User: The target is the thiosulfate oxidation carrier protein SoxY, from Burkholderiales.

Target sequence: MSGAFDARSAADAYRALGLGVPVSSRDVLLQAPDIAENGGSVRITFGTALPGVRRVLLLVDRNPAVLSAVFEPSESVEAVFTLQVKMAQSSTVHAVALMQDGRLLAATKDVRVTLGGCGA

Starting nanobody, numbered sequentially along the chain: QVQLQESGGGLVQPGGSLRLSCAASGSLSSETLMGWYRQAPGKQRELVAAILNVDLSMYADSVKGRFTISRDNAKNTVYLQMNSLKPEDTAVYYCTARDLGTGERYWGQGTQVTVSS

Reply: Every structure and outcome here is a computed prediction, and none rests on a binding measurement.

User: The first candidate changes the binder's leucine 100 to lysine and glycine 101 to alanine, in CDR3. What happens?

Reply: The starting design has no reliable placement on SoxY, so neither residue has known contacts. The pair ranks worse. Placement stays uncertain, and the two effects cannot be separated.

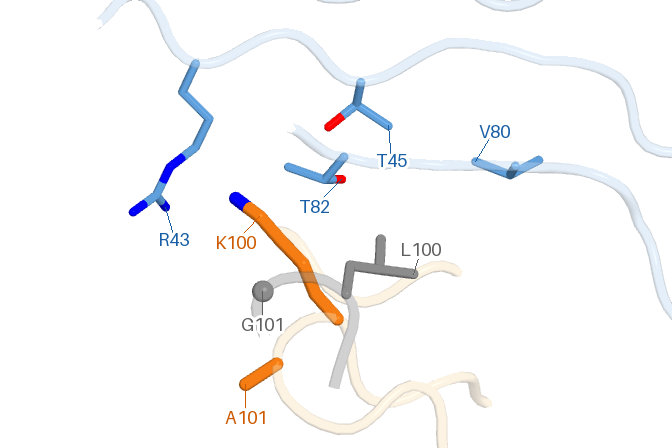
Leucine 100 to lysine and glycine 101 to alanine near target Arg43, Thr45, Val80 and Thr82, with old side chains gray, new ones orange and target residues blue. These views use one predicted model apiece and draw its polar contacts as dashes; some don't hold up in repeat predictions, and the text doesn't count them.

User: What about the binder's leucine 100 to phenylalanine alone?

Reply: Again there are no dependable starting contacts, and the candidate comes out behind in the prediction. The aromatic ring brings no settled pose to explain why.

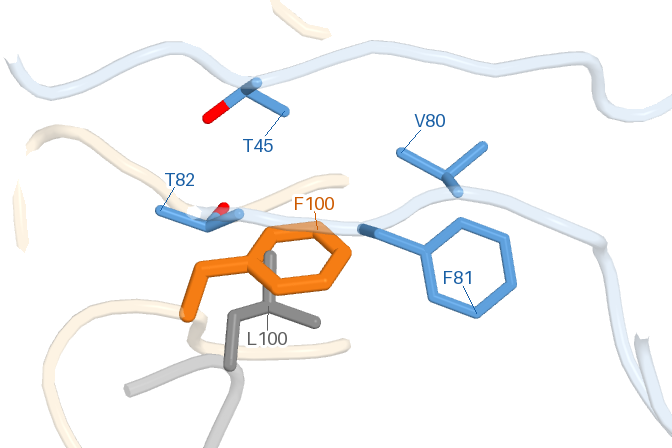
Leucine 100 to phenylalanine, with target Thr45, Val80, Phe81 and Thr82.

User: And threonine 102 to isoleucine, also in CDR3?

Reply: Binder Thr102 has no established partner. Replacing it gives a poorer predicted binder, still without a trustworthy position on the target.

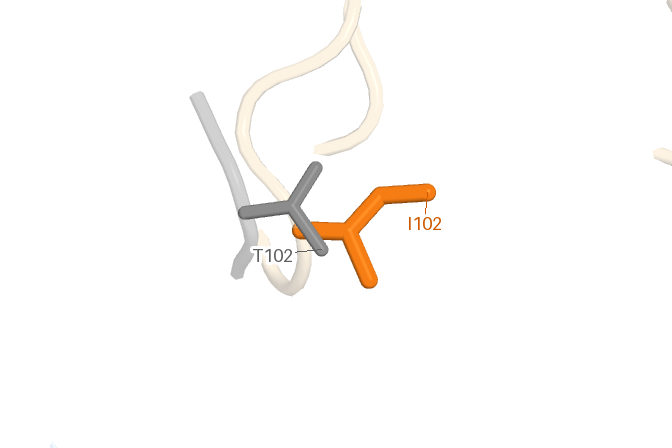
Threonine 102 to isoleucine, with no target residue close enough to draw.

User: How does tyrosine 59 to aspartate fare, in CDR2?

Reply: The contacts of binder Tyr59 are likewise unknown. This ranks worse, for no reason the unsettled model can show. The starting design remains the running best.

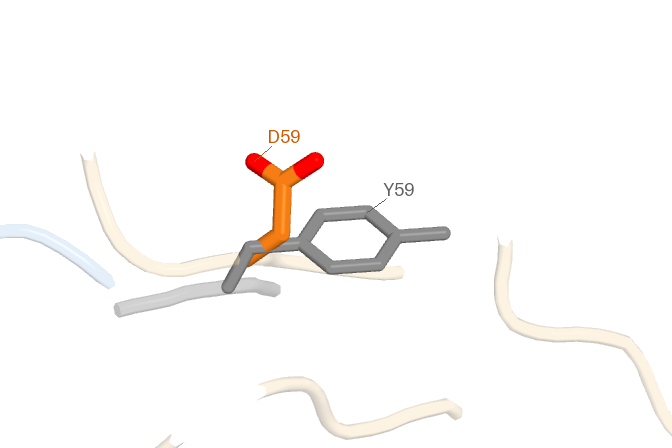
Tyrosine 59 to aspartate, with no target residue in drawing range.

User: What does asparagine 53 to threonine do in the same loop?

Reply: Binder Asn53 has no assignable contacts either. The candidate ranks better and becomes the running best. The nanobody now has a credible pose, in which Thr53 only grazes target Gln31. So light a touch hardly explains the gain; the branched side chain may instead influence the loop's shape.

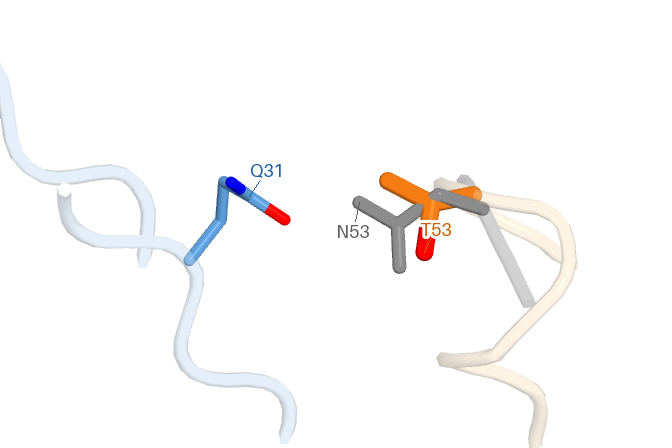
Asparagine 53 to threonine beside target Gln31, with the old binder overlaid on the new pose.

User: Next is methionine 58 to asparagine, in CDR2. What does the methionine touch?

Reply: It rests against target Thr48, Ala49 and Leu50. The substitution is predicted to destabilize the complex greatly, and the pose becomes uncertain. A short, polar amide probably cannot cover this largely nonpolar patch as a long, flexible methionine does.

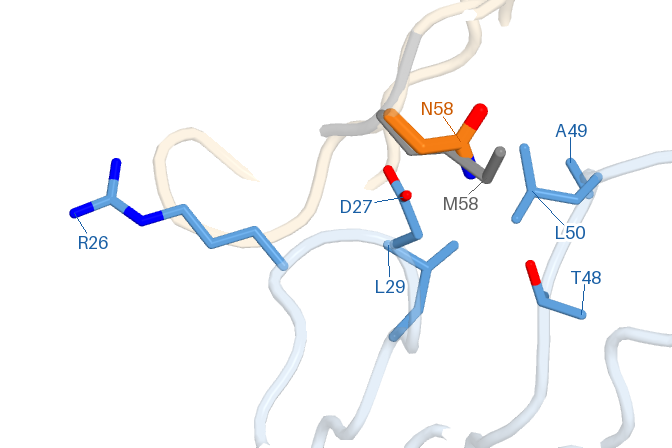
Methionine 58 to asparagine, overlaid on the earlier pose, with target Asp27, Leu29 and Thr48 to Leu50.

User: What about arginine 98 to lysine, in CDR3?

Reply: Binder Arg98 lies against target Val77, hydrogen-bonds to the backbone of Glu78 and Val80, and forms a salt bridge with Glu78. Lysine ranks far worse, with no dependable pose. Charge alone seems insufficient: arginine's flat guanidinium group can donate hydrogen bonds across a wider span than lysine's single amine.

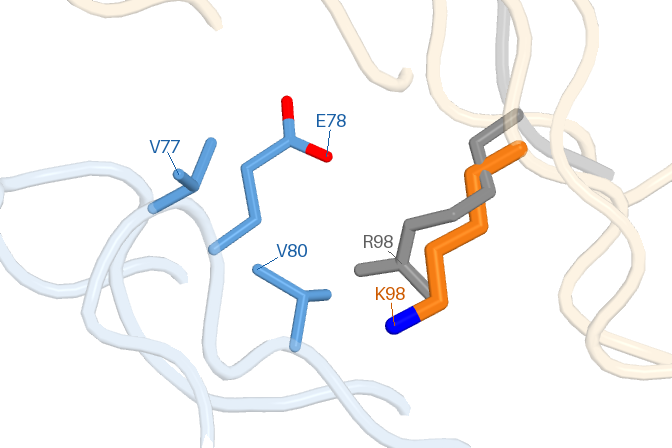
Arginine 98 to lysine, with target Val77, Glu78 and Val80.

User: And leucine 56 to arginine, in CDR2?

Reply: Binder Leu56 sits against target Gln31. The candidate comes out far behind in the prediction and loses its clear placement. A long, charged side chain may be hard to accommodate beside this target strand.

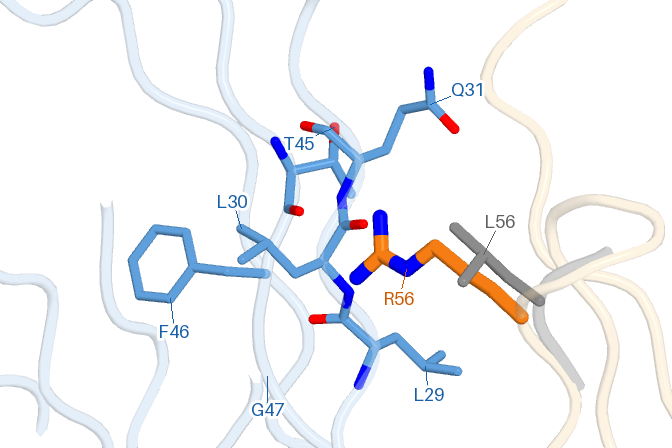
Leucine 56 to arginine, overlaid on the earlier pose, with target Leu29 to Gln31 and Thr45 to Gly47.

User: What if the binder's arginine 98 goes to aspartate?

Reply: The arginine still engages target Val77, Glu78 and Val80. Aspartate makes a much poorer predicted binder with no reliable pose. It cannot donate those hydrogen bonds, and its negative charge probably repels Glu78.

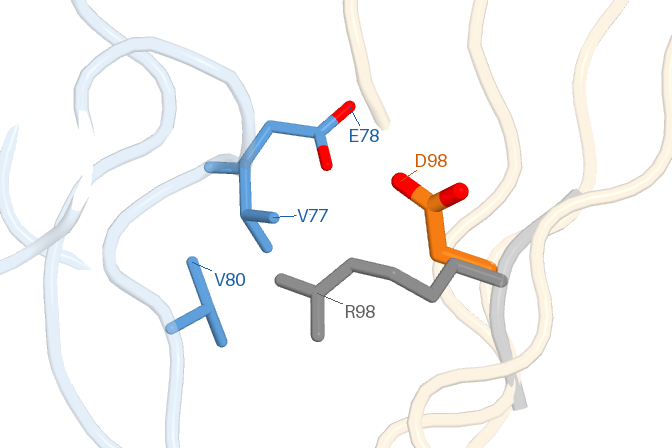
Arginine 98 to aspartate, with target Val77, Glu78 and Val80.

User: How about arginine 105 to lysine, in CDR3?

Reply: Binder Arg105 also forms a salt bridge with target Glu78. This substitution is predicted to stabilize the complex greatly, and it joins Thr53 in the running best. Lysine keeps the same bridge, so the contact itself does not explain the gain. Its smaller tip might fit more easily where Arg98 shares the same glutamate.

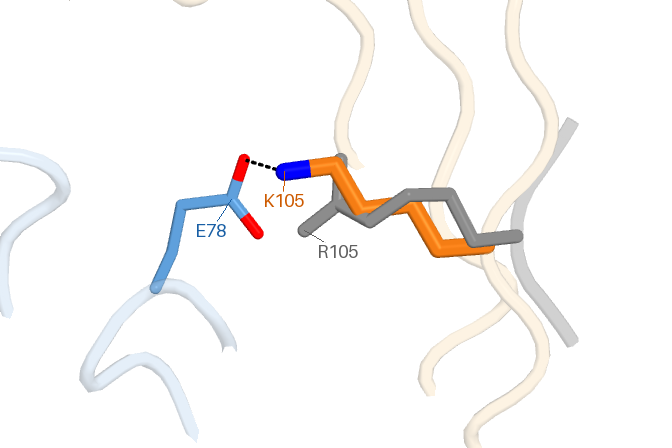
Arginine 105 to lysine, with target Glu78.

User: With Lys105 in place, what does arginine 98 to lysine do?

Reply: Binder Arg98 has the same contacts with target Val77, Glu78 and Val80. The candidate ranks worse. A pose survives this time, but Lys98 keeps only the hydrogen bond to the Glu78 backbone, and binder Leu33 also loses touch with Glu78. Arginine's several simultaneous interactions appear to hold this region together.

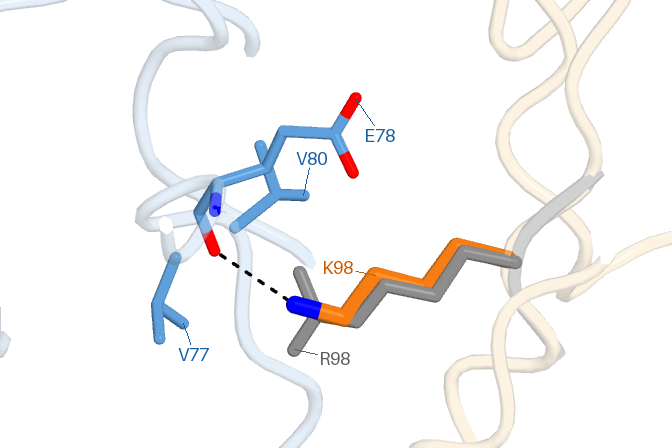
Arginine 98 to lysine, with target Val77, Glu78 and Val80.

User: And methionine 58 to asparagine on this running best?

Reply: Binder Met58 now reaches target Asp27 and Leu29 as well as Thr48, Ala49 and Leu50. Asparagine ranks far worse, leaving the placement unresolved. It is probably too short and polar to span both stretches of the target.

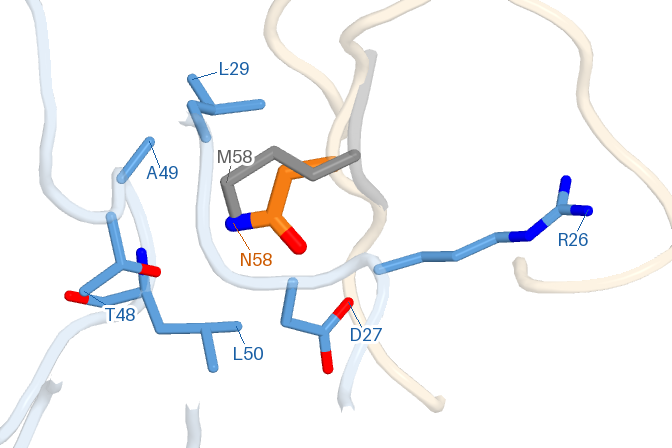
Methionine 58 to asparagine, overlaid on the earlier pose, with target Asp27, Leu29 and Thr48 to Leu50.

User: What happens with threonine 53 to aspartate together with leucine 56 to asparagine?

Reply: Both binder residues lean on target Gln31. The pair comes out ahead in the prediction, and both are carried into the running best. Asp53 hydrogen-bonds to Gln31, and Asn56 to the backbone of target Leu30. Short polar groups plausibly suit this strand by pairing with its exposed donors and acceptors, though neither substitution can be credited separately.

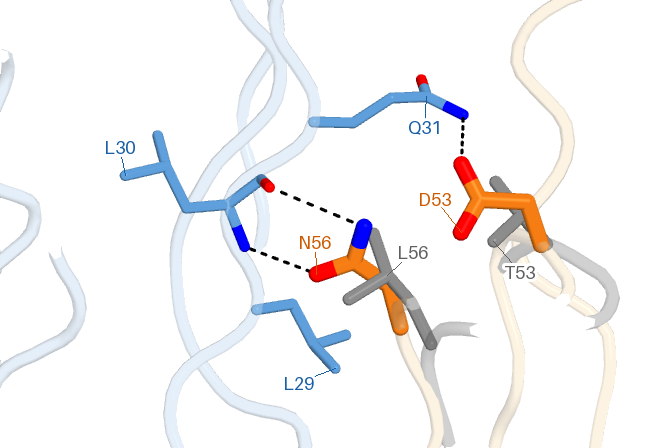
Threonine 53 to aspartate and leucine 56 to asparagine, with target Leu29, Leu30 and Gln31.

User: With those neighbors changed, how does methionine 58 to asparagine fare?

Reply: Binder Met58 still covers target Asp27, Leu29 and Thr48 to Leu50. The result is again a much poorer predicted binder without a settled pose. The new hydrogen bonds nearby apparently cannot replace the methionine's packing.

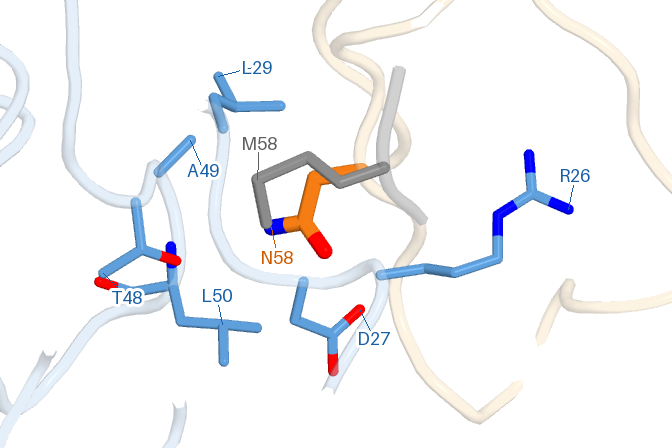
Methionine 58 to asparagine, overlaid on the earlier pose, with target Asp27, Leu29 and Thr48 to Leu50.

User: What about leucine 52 to valine, in CDR2, combined with arginine 98 to lysine?

Reply: Binder Leu52 nestles against target Leu29 and Thr45. Arg98 touches target Val77 and binds Glu78 through both backbone and charge. The combination ranks far worse. Val52 keeps Thr45 but trades Leu29 for target Gln31, which binder Asp53 and Asn56 now also press against. Lys98 retains only its backbone hydrogen bond. Its earlier losses make lysine a likely contributor, while valine's share is unknown.

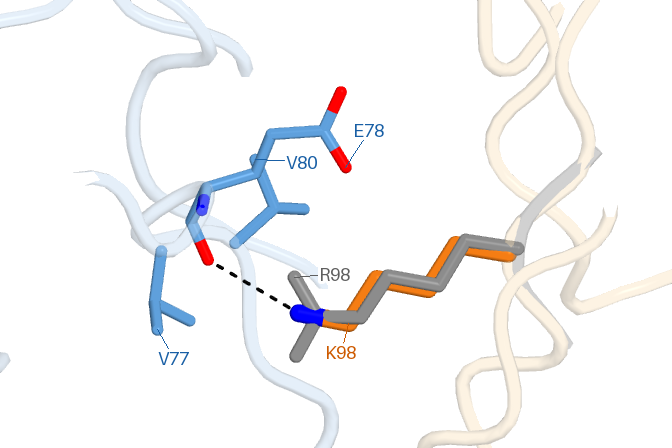
Arginine 98 to lysine, with target Val77, Glu78 and Val80.

User: And the binder's leucine 52 to glycine alone?

Reply: From the same contacts with target Leu29 and Thr45, the candidate falls far behind in the prediction, and no clear pose remains. Removing the side chain probably leaves a gap at the interface and may loosen CDR2.

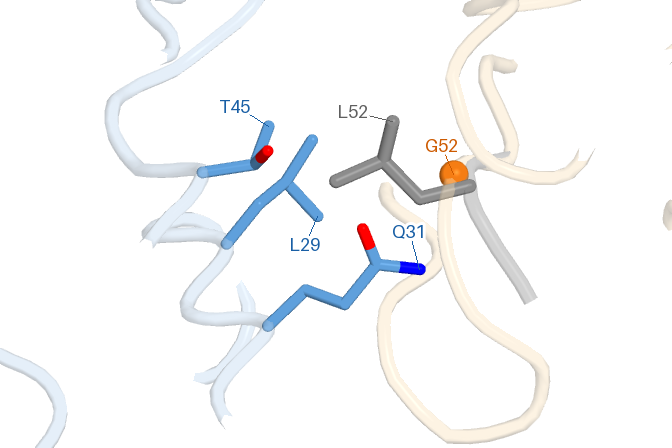
Leucine 52 to glycine, overlaid on the earlier pose, with target Leu29, Gln31 and Thr45.

User: What comes of aspartate 53 to leucine with methionine 58 to glutamine?

Reply: Binder Asp53 hydrogen-bonds to target Gln31, and Met58 covers the patch around target Leu29 and Leu50. Together the substitutions are predicted to destabilize the complex greatly. Leu53 touches Gln31 without a hydrogen bond. Gln58 lies against target Leu29 and Thr48, hydrogen-bonding to Thr48 and to the backbone of Asp27 and Ala49. It loses Leu50, which binder Leu47 now contacts. The new polar bonds may not repay the cost of shedding water and losing nonpolar packing, but either substitution could be responsible.

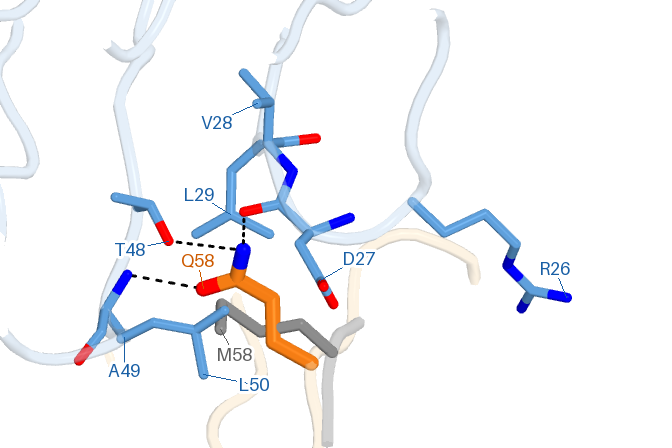
Methionine 58 to glutamine, with target Arg26 to Leu29 and Thr48 to Leu50.

User: Which design is best overall?

Reply: The one that differs from the start by asparagine 53 to aspartate, leucine 56 to asparagine and arginine 105 to lysine. It ranks far better than the starting nanobody, and its interface is predicted with confidence.

Its sequence: QVQLQESGGGLVQPGGSLRLSCAASGSLSSETLMGWYRQAPGKQRELVAAILDVDNSMYADSVKGRFTISRDNAKNTVYLQMNSLKPEDTAVYYCTARDLGTGEKYWGQGTQVTVSS

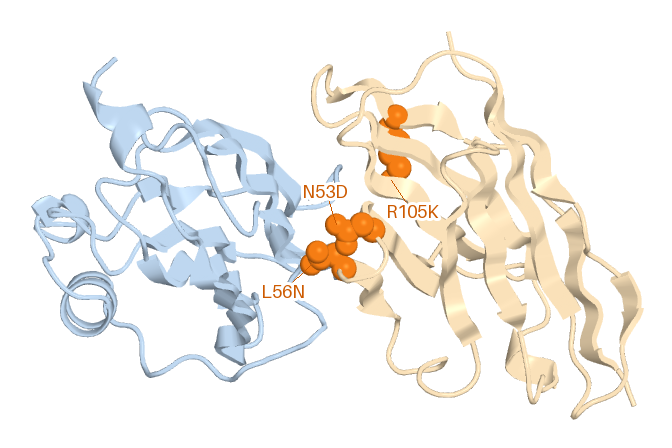
The whole final complex, with the target pale blue, the binder pale orange and side chains that differ from the start as orange spheres.

User: What does this target want from a binder?

Reply: The predictions favor nonpolar packing from CDR2, with Met58 across target Leu29 and Thr48 to Leu50, and Leu52 against target Leu29 and Thr45. Beside these, they favor short polar residues, binder Asp53 and Asn56 as a pair, bonding to target Gln31 and the Leu30 backbone. Around target Glu78 they favor two distinct positive side chains: arginine at binder position 98, for both backbone bonding and charge, and lysine at 105.

Other modelled contacts go untested in this pose. Binder Glu31 pairs with target Arg43, Tyr37 hydrogen-bonds to target Glu78, Leu47 touches target Ala49, and Leu33 and Leu100 touch target Val80. Target Asp27 forms a salt bridge with binder Lys64 but also lies near the like-charged binder Asp61.

The predictions argue against asparagine at binder position 58, glycine at 52, arginine at 56, and lysine or aspartate at 98.